Designing a nanobody against an actinomycete thioredoxin

The surface this nanobody covered was a patchwork of loops, a short piece of strand and the edges of helices, with hydrophobic side chains lying among charged ones. It belonged to a thioredoxin from Actinomycetota, possibly one domain of a longer protein. All the structures here were computed, and every shift in binding was a prediction with no measurement behind it.

The target sequence: MGLRSIDSPRRRPAPTTAHLTDSAGVTHVLTLEPRTLIVAVKSNCDGCRPFVEDLSIEFSDWRLIVVTRDPKPPEAGHRTVWFAPELMDDLEVVSAPFFVALDGSPLNVVTEGVVFAPEQVAREISEF

The starting nanobody, 112 residues long: EVQLVESGGGLVQAGGSLRLSCVASGITLGDGAHAWYRQPPGNERDWVATIMGRRIDYADSVKGRFTVSRDNAKNTLYLQMNSLEPEDTATYYCWDHAHEIWGQGTLVTVSS

Residues are numbered sequentially along each chain, not by an antibody scheme. In the starting model, the binder's A33, A35, W47, T50, W95 and H97 gathered around the target's F116. Farther out, its E44, R45, R55, D60 and E100 formed salt bridges with the target's R49, D46, D7, R123 and K42, respectively. A script picked the changes to the binder, and each round was built on and compared with the best design so far, called the parent sequence.

Round 1 tried T50I in CDR2, where the threonine packed against the target's F116. The change was predicted to be highly damaging, and the variant could not be placed on the target with confidence. Isoleucine swaps a hydroxyl for a larger, nonpolar group, so crowding or the loss of polarity may have been responsible.

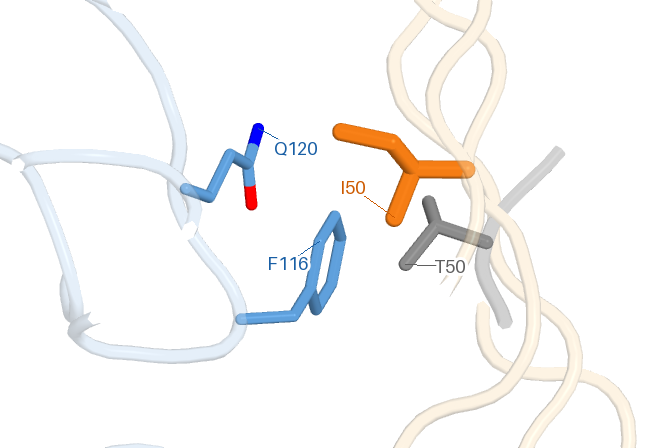
T50I beside the target's F116 and Q120, with the old side chain in gray, the new one in orange and target residues in blue, as in all the close-ups. Only one of the repeated predictions is pictured each time, with dashes for its possible hydrogen bonds; a bond that most other predictions lack is treated as absent in the text.

Round 2 combined D57F+H97Y. In CDR2, D57 hydrogen-bonded to the target's Q120, while H97 in CDR3 rested against the target's L3, V114 and F116. Together they were predicted to destabilize the complex severely, leaving no reliable binding geometry. Phenylalanine cannot make the aspartate's hydrogen bond and tyrosine needs more room than histidine, but either change or both could have been at fault.

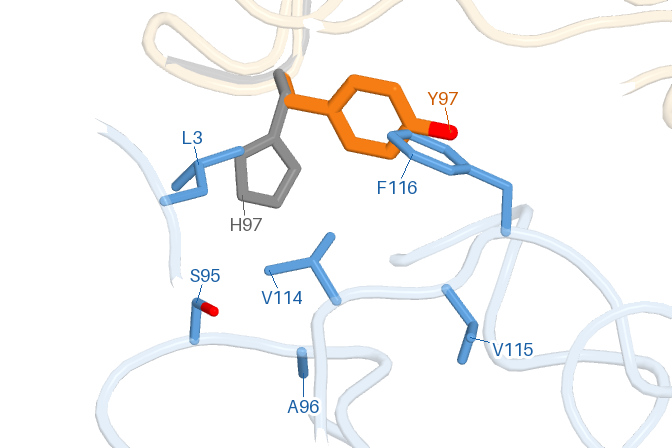
H97Y, overlaid on the parent's pose, with the target's L3, S95, A96, V114, V115 and F116.

Round 3 made E100D in CDR3, shortening a glutamate that formed a salt bridge with the target's K42. Although the charge was preserved, the prediction was strongly damaging, with no dependable pose. Aspartate is one methylene shorter and may have struggled to reach the lysine.

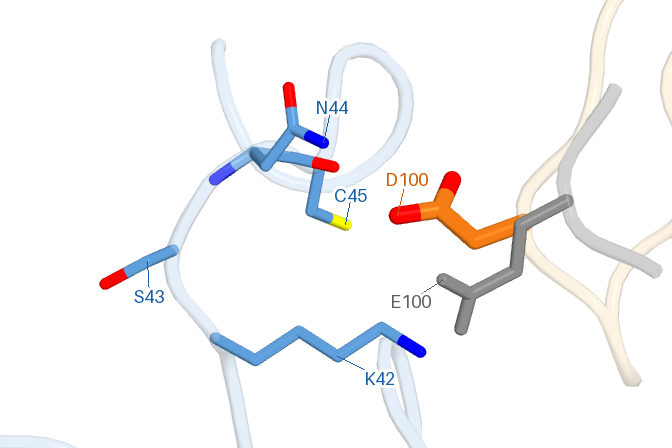
E100D with the target's K42, S43, N44 and C45.

In round 4 the change was A59V, at a CDR2 alanine that only grazed the target's E119 and R123. It was predicted to destabilize the complex greatly, and the model no longer settled on a clear arrangement. The alanine's faint contacts did not explain so large an effect.

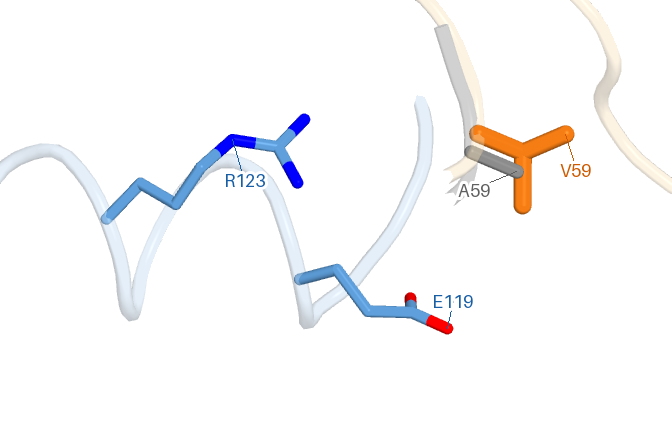
A59V near the target's E119 and R123.

Round 5 turned to CDR1 with A35S, replacing an alanine that lay against the target's F116. This was predicted to be very damaging, and the binder's placement became uncertain. Serine is scarcely larger than alanine, so a plausible cause was the polar hydroxyl, which is costly to bury beside an aromatic ring without a hydrogen-bond partner.

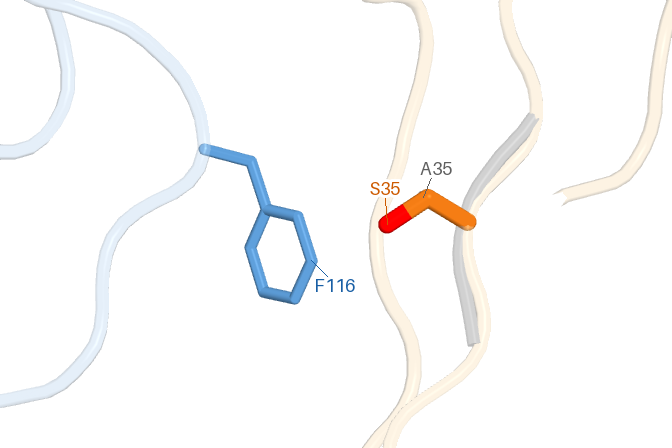
A35S, overlaid on the parent's pose, next to the target's F116.

Round 6 tested T50S, removing a methyl group from the threonine that touched the target's F116. The change was predicted to stabilize the complex. Serine still packed on F116 and added a hydrogen bond to the target's Q120, while the binder's E100 gained packing against the target's K42. Taken with T50I, this suggested a tight site where a small, unbranched side chain could best position a hydroxyl. T50S entered the parent sequence.

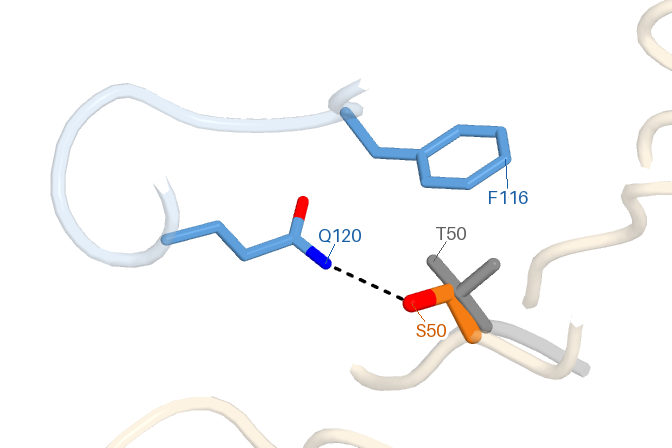
T50S with the target's F116 and Q120.

Round 7 introduced H34N in CDR1, where the histidine had only marginal contact with the target's F116. The swap was predicted to be tolerated, with no real gain or loss. Asparagine was just as peripheral, which probably explained the indifference, although the binder's H97 lost its packing on F116. The parent sequence kept H34.

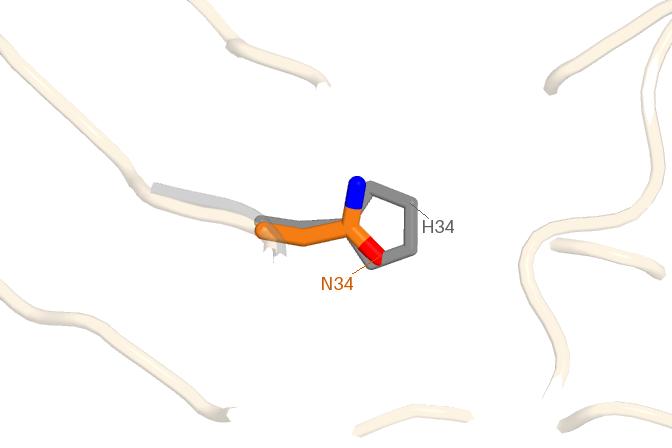
H34N, with no target residue close enough to be drawn.

Round 8 made D57Y, at the aspartate that packed against the target's Q120 and hydrogen-bonded to it. A large destabilization was predicted. Tyrosine packed on the target's Q120 and E124 and hydrogen-bonded to E124, and nearby CDR2 residues picked up contacts with the target's I6 and D7. However, neither position 57 nor the binder's S50 hydrogen-bonded to Q120 any longer, and the binder's M52 and E100 lost packing on the target's S5 and K42. The ring seemed to have shifted the loop at the expense of the bonds to Q120, a reading consistent with the phenylalanine in round 2.

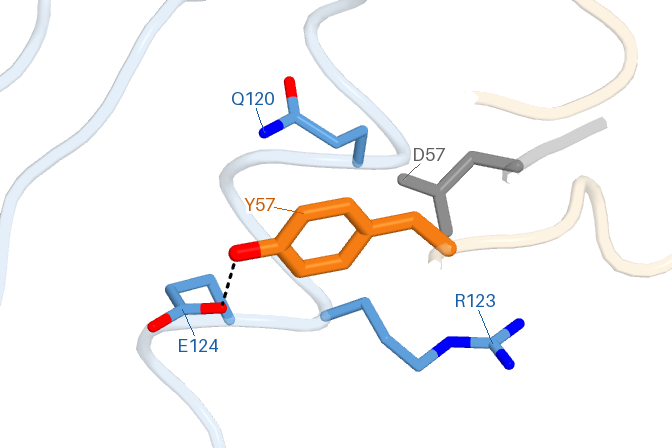
D57Y with the target's Q120, R123 and E124.

Round 9 brought A98F to CDR3, where the alanine just brushed the target's L3. This one was predicted to be advantageous. The phenylalanine packed against the target's S95 and V114, and the neighboring binder residue H97 gained contact with the target's P97. The ring probably covered partly hydrophobic surface that alanine was too short to reach. A98F joined T50S in the parent sequence.

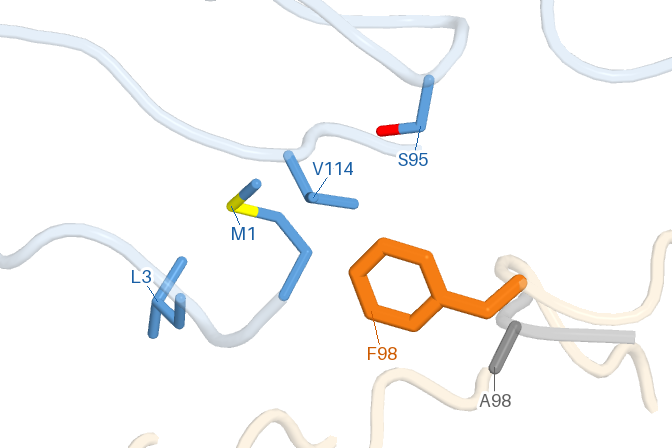
A98F among the target's M1, L3, S95 and V114.

Round 10 paired A33S+E100L. A33 in CDR1 now made only light contact with the target's V114 and F116, while E100 both packed against the target's K42 and formed a salt bridge with it. The pair was predicted to be severely damaging, and no trustworthy pose emerged. Leucine cannot form a salt bridge, which fitted the idea from E100D that this position needed both charge and reach. Still, the serine put a polar group near hydrophobic surface and may have shared the blame.

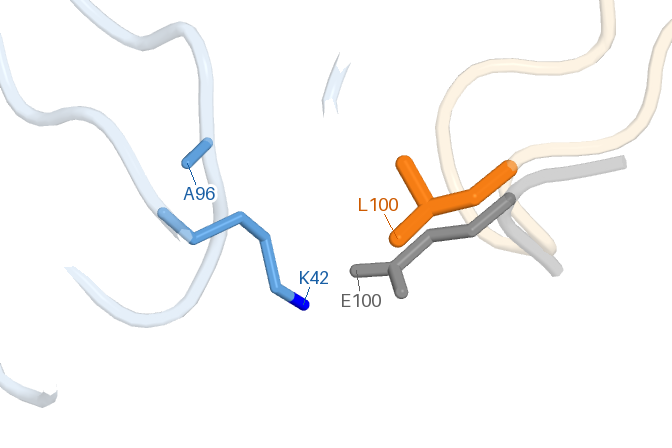
E100L with the target's K42 and A96.

Round 11 tried A35K at the alanine packed against the target's F116. The lysine was predicted to destabilize the complex sharply, and the model could not dock the variant convincingly. A long, charged side chain was probably hard to accommodate where a single methyl group had met the ring.

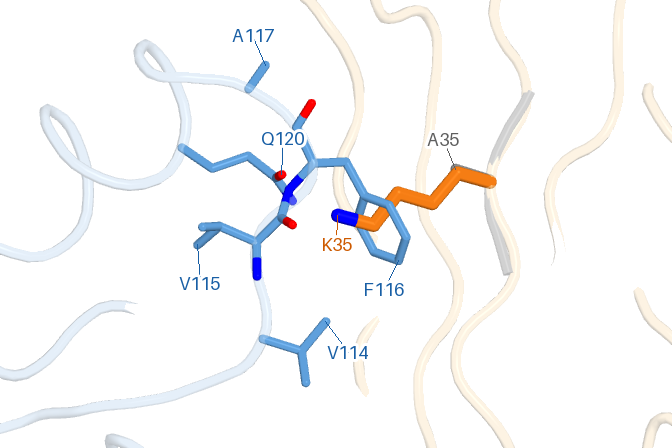
A35K, overlaid on the parent's pose, with the target's V114, V115, F116, A117 and Q120.

Round 12 put a different residue at the same contact with the target's F116, making A35L. The prediction was heavily damaging. Leucine did pack on F116, but the binder's Y37 lost both its packing on that residue and its hydrogen bond to the F116 backbone, and the bond from the binder's S50 to the target's Q120 also disappeared. The extra bulk apparently pushed neighboring contacts apart. With serine, lysine and leucine all faring badly, position 35 seemed to need a side chain that was both small and nonpolar.

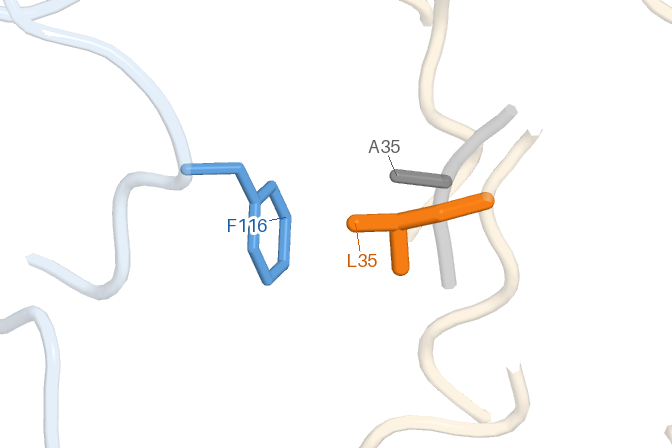
A35L against the target's F116.

Round 13 made R55K+Y58D in CDR2. In the current parent sequence, R55 packed on the target's I6 and formed a salt bridge with its E124, while Y58 made a backbone hydrogen bond with the target's R123. The combination was predicted to stabilize the complex. K55 lay against the target's D7, D58 kept the backbone bond, and the binder's D57 gained a salt bridge to R123. Extra negative charge near that arginine may have helped, though this round alone could not divide the credit. Both changes were carried forward.

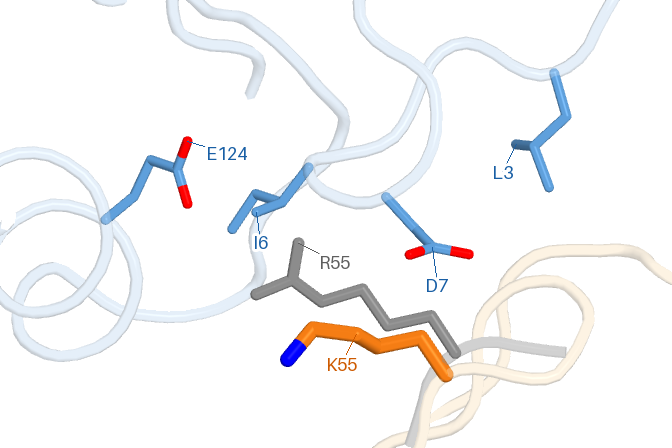
R55K with the target's L3, I6, D7 and E124.

Round 14 enlarged a CDR3 ring with F98W, where the phenylalanine was by then touching the target's L3, S95 and V114. The outcome was predicted to be neutral. Tryptophan kept L3 but traded S95 and V114 for the target's V94, so it appeared to cover a different patch to about the same effect. F98 stayed.

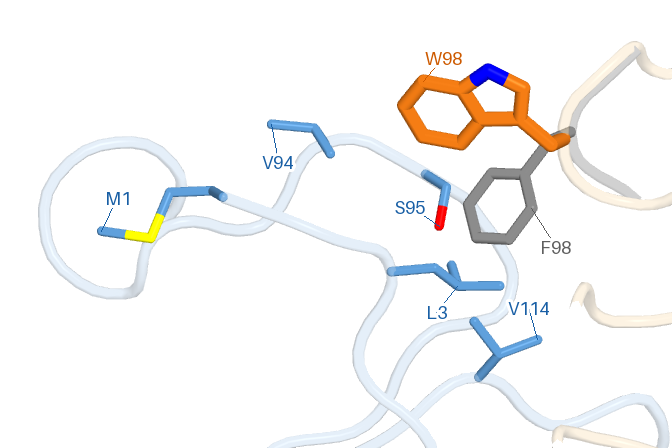
F98W among the target's M1, L3, V94, S95 and V114.

Round 15 restored the original arginine with K55R, replacing the lysine that lay against the target's D7. The reversal was predicted to be tolerated, leaving binding about where it was. Arginine packed on the target's I6 and D7, made a backbone hydrogen bond with D7 and formed salt bridges with D7 and E124, while the bridge from the binder's D57 to the target's R123 was lost. Since either basic residue served, Y58D was the likelier source of the gain in round 13, and that gain did not seem to depend on the D57 bridge. The parent sequence retained K55.

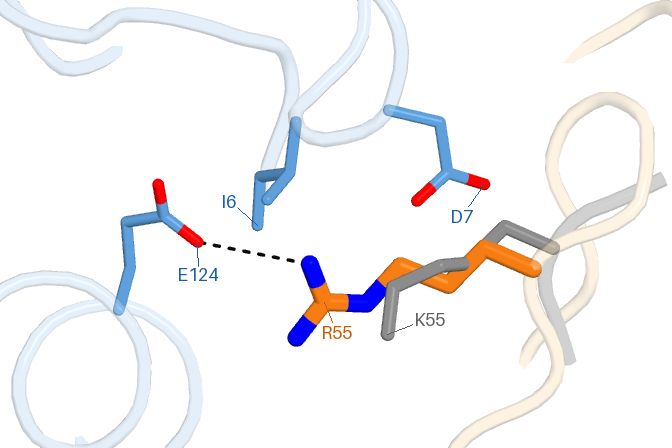
K55R with the target's I6, D7 and E124.

Round 16 tested A33P+K55R. A33 sat at the fringe of the target's L3, V114 and F116, and K55 touched its D7. Together the changes were predicted neither to stabilize nor to destabilize the complex appreciably. Proline packed on V114 and F116, the binder's M52 reached the target's I6, and arginine made the same trade of contacts as before. Because K55R alone had been neutral, the compact, nonpolar proline seemed to fit without adding much. Neither change was kept.

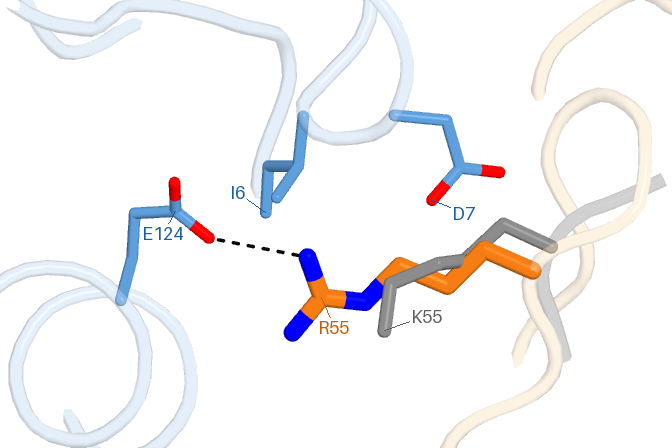
K55R, from the A33P+K55R variant, with the target's I6, D7 and E124.

Round 17 combined G32R+D58R. G32 in CDR1 skimmed the target's L3, and D58 made its backbone hydrogen bond with the target's R123. This pair was predicted to be damaging. R32 found no consistent partner on the target, while R58 kept the backbone bond. Reversing the charge near R123 may have introduced repulsion, and replacing glycine may have strained CDR1, but the two effects could not be separated. The parent sequence stood.

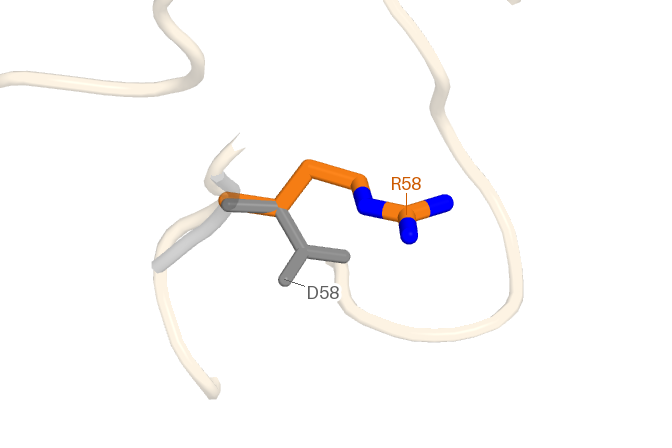
D58R, with no target residue close enough to be drawn.

The best design overall was the one from round 13, carrying T50S+R55K+Y58D+A98F. Its interface was modelled with confidence, and it was predicted to bind far better than the starting nanobody.

The final sequence: EVQLVESGGGLVQAGGSLRLSCVASGITLGDGAHAWYRQPPGNERDWVASIMGRKIDDADSVKGRFTVSRDNAKNTLYLQMNSLEPEDTATYYCWDHFHEIWGQGTLVTVSS

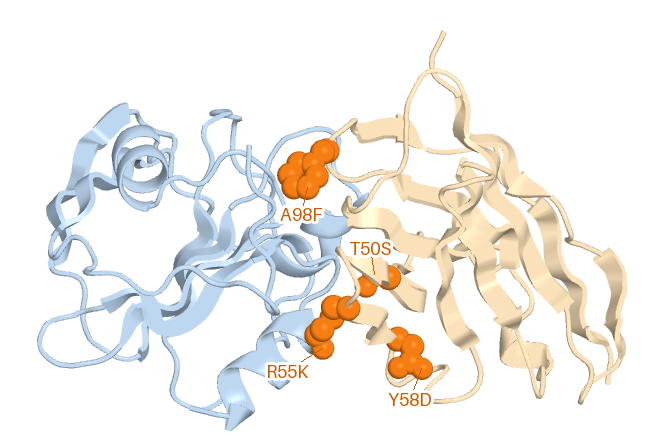
The whole final complex, with the target in pale blue, the binder in pale orange and the side chains that differ from the start as orange spheres.

Above all, the predictions favored a close fit around the target's F116, supplied by the binder's A35, Y37, W47, S50, M52, W95 and H97. Within that group, position 35 did best with a tiny nonpolar side chain, and position 50 with a small hydroxyl-bearing one that could reach the target's Q120. There was more room at binder position 98, where phenylalanine or tryptophan could cover the surface beside the target's L3.

Around that core, the models favored the binder's D57 against the target's Q120, aspartate at position 58 near the target's R123, and a full-length glutamate at position 100 for the target's K42. Lysine and arginine served equally at position 55. The binder's framework residues E44, R45 and D60 kept their salt bridges to the target's R49, D46 and R123, though they were never varied. The changes to avoid, by these predictions, were added bulk at positions 35, 50 and 59, polarity at 35, an aromatic ring at 57, and a shorter or, probably, uncharged side chain at 100.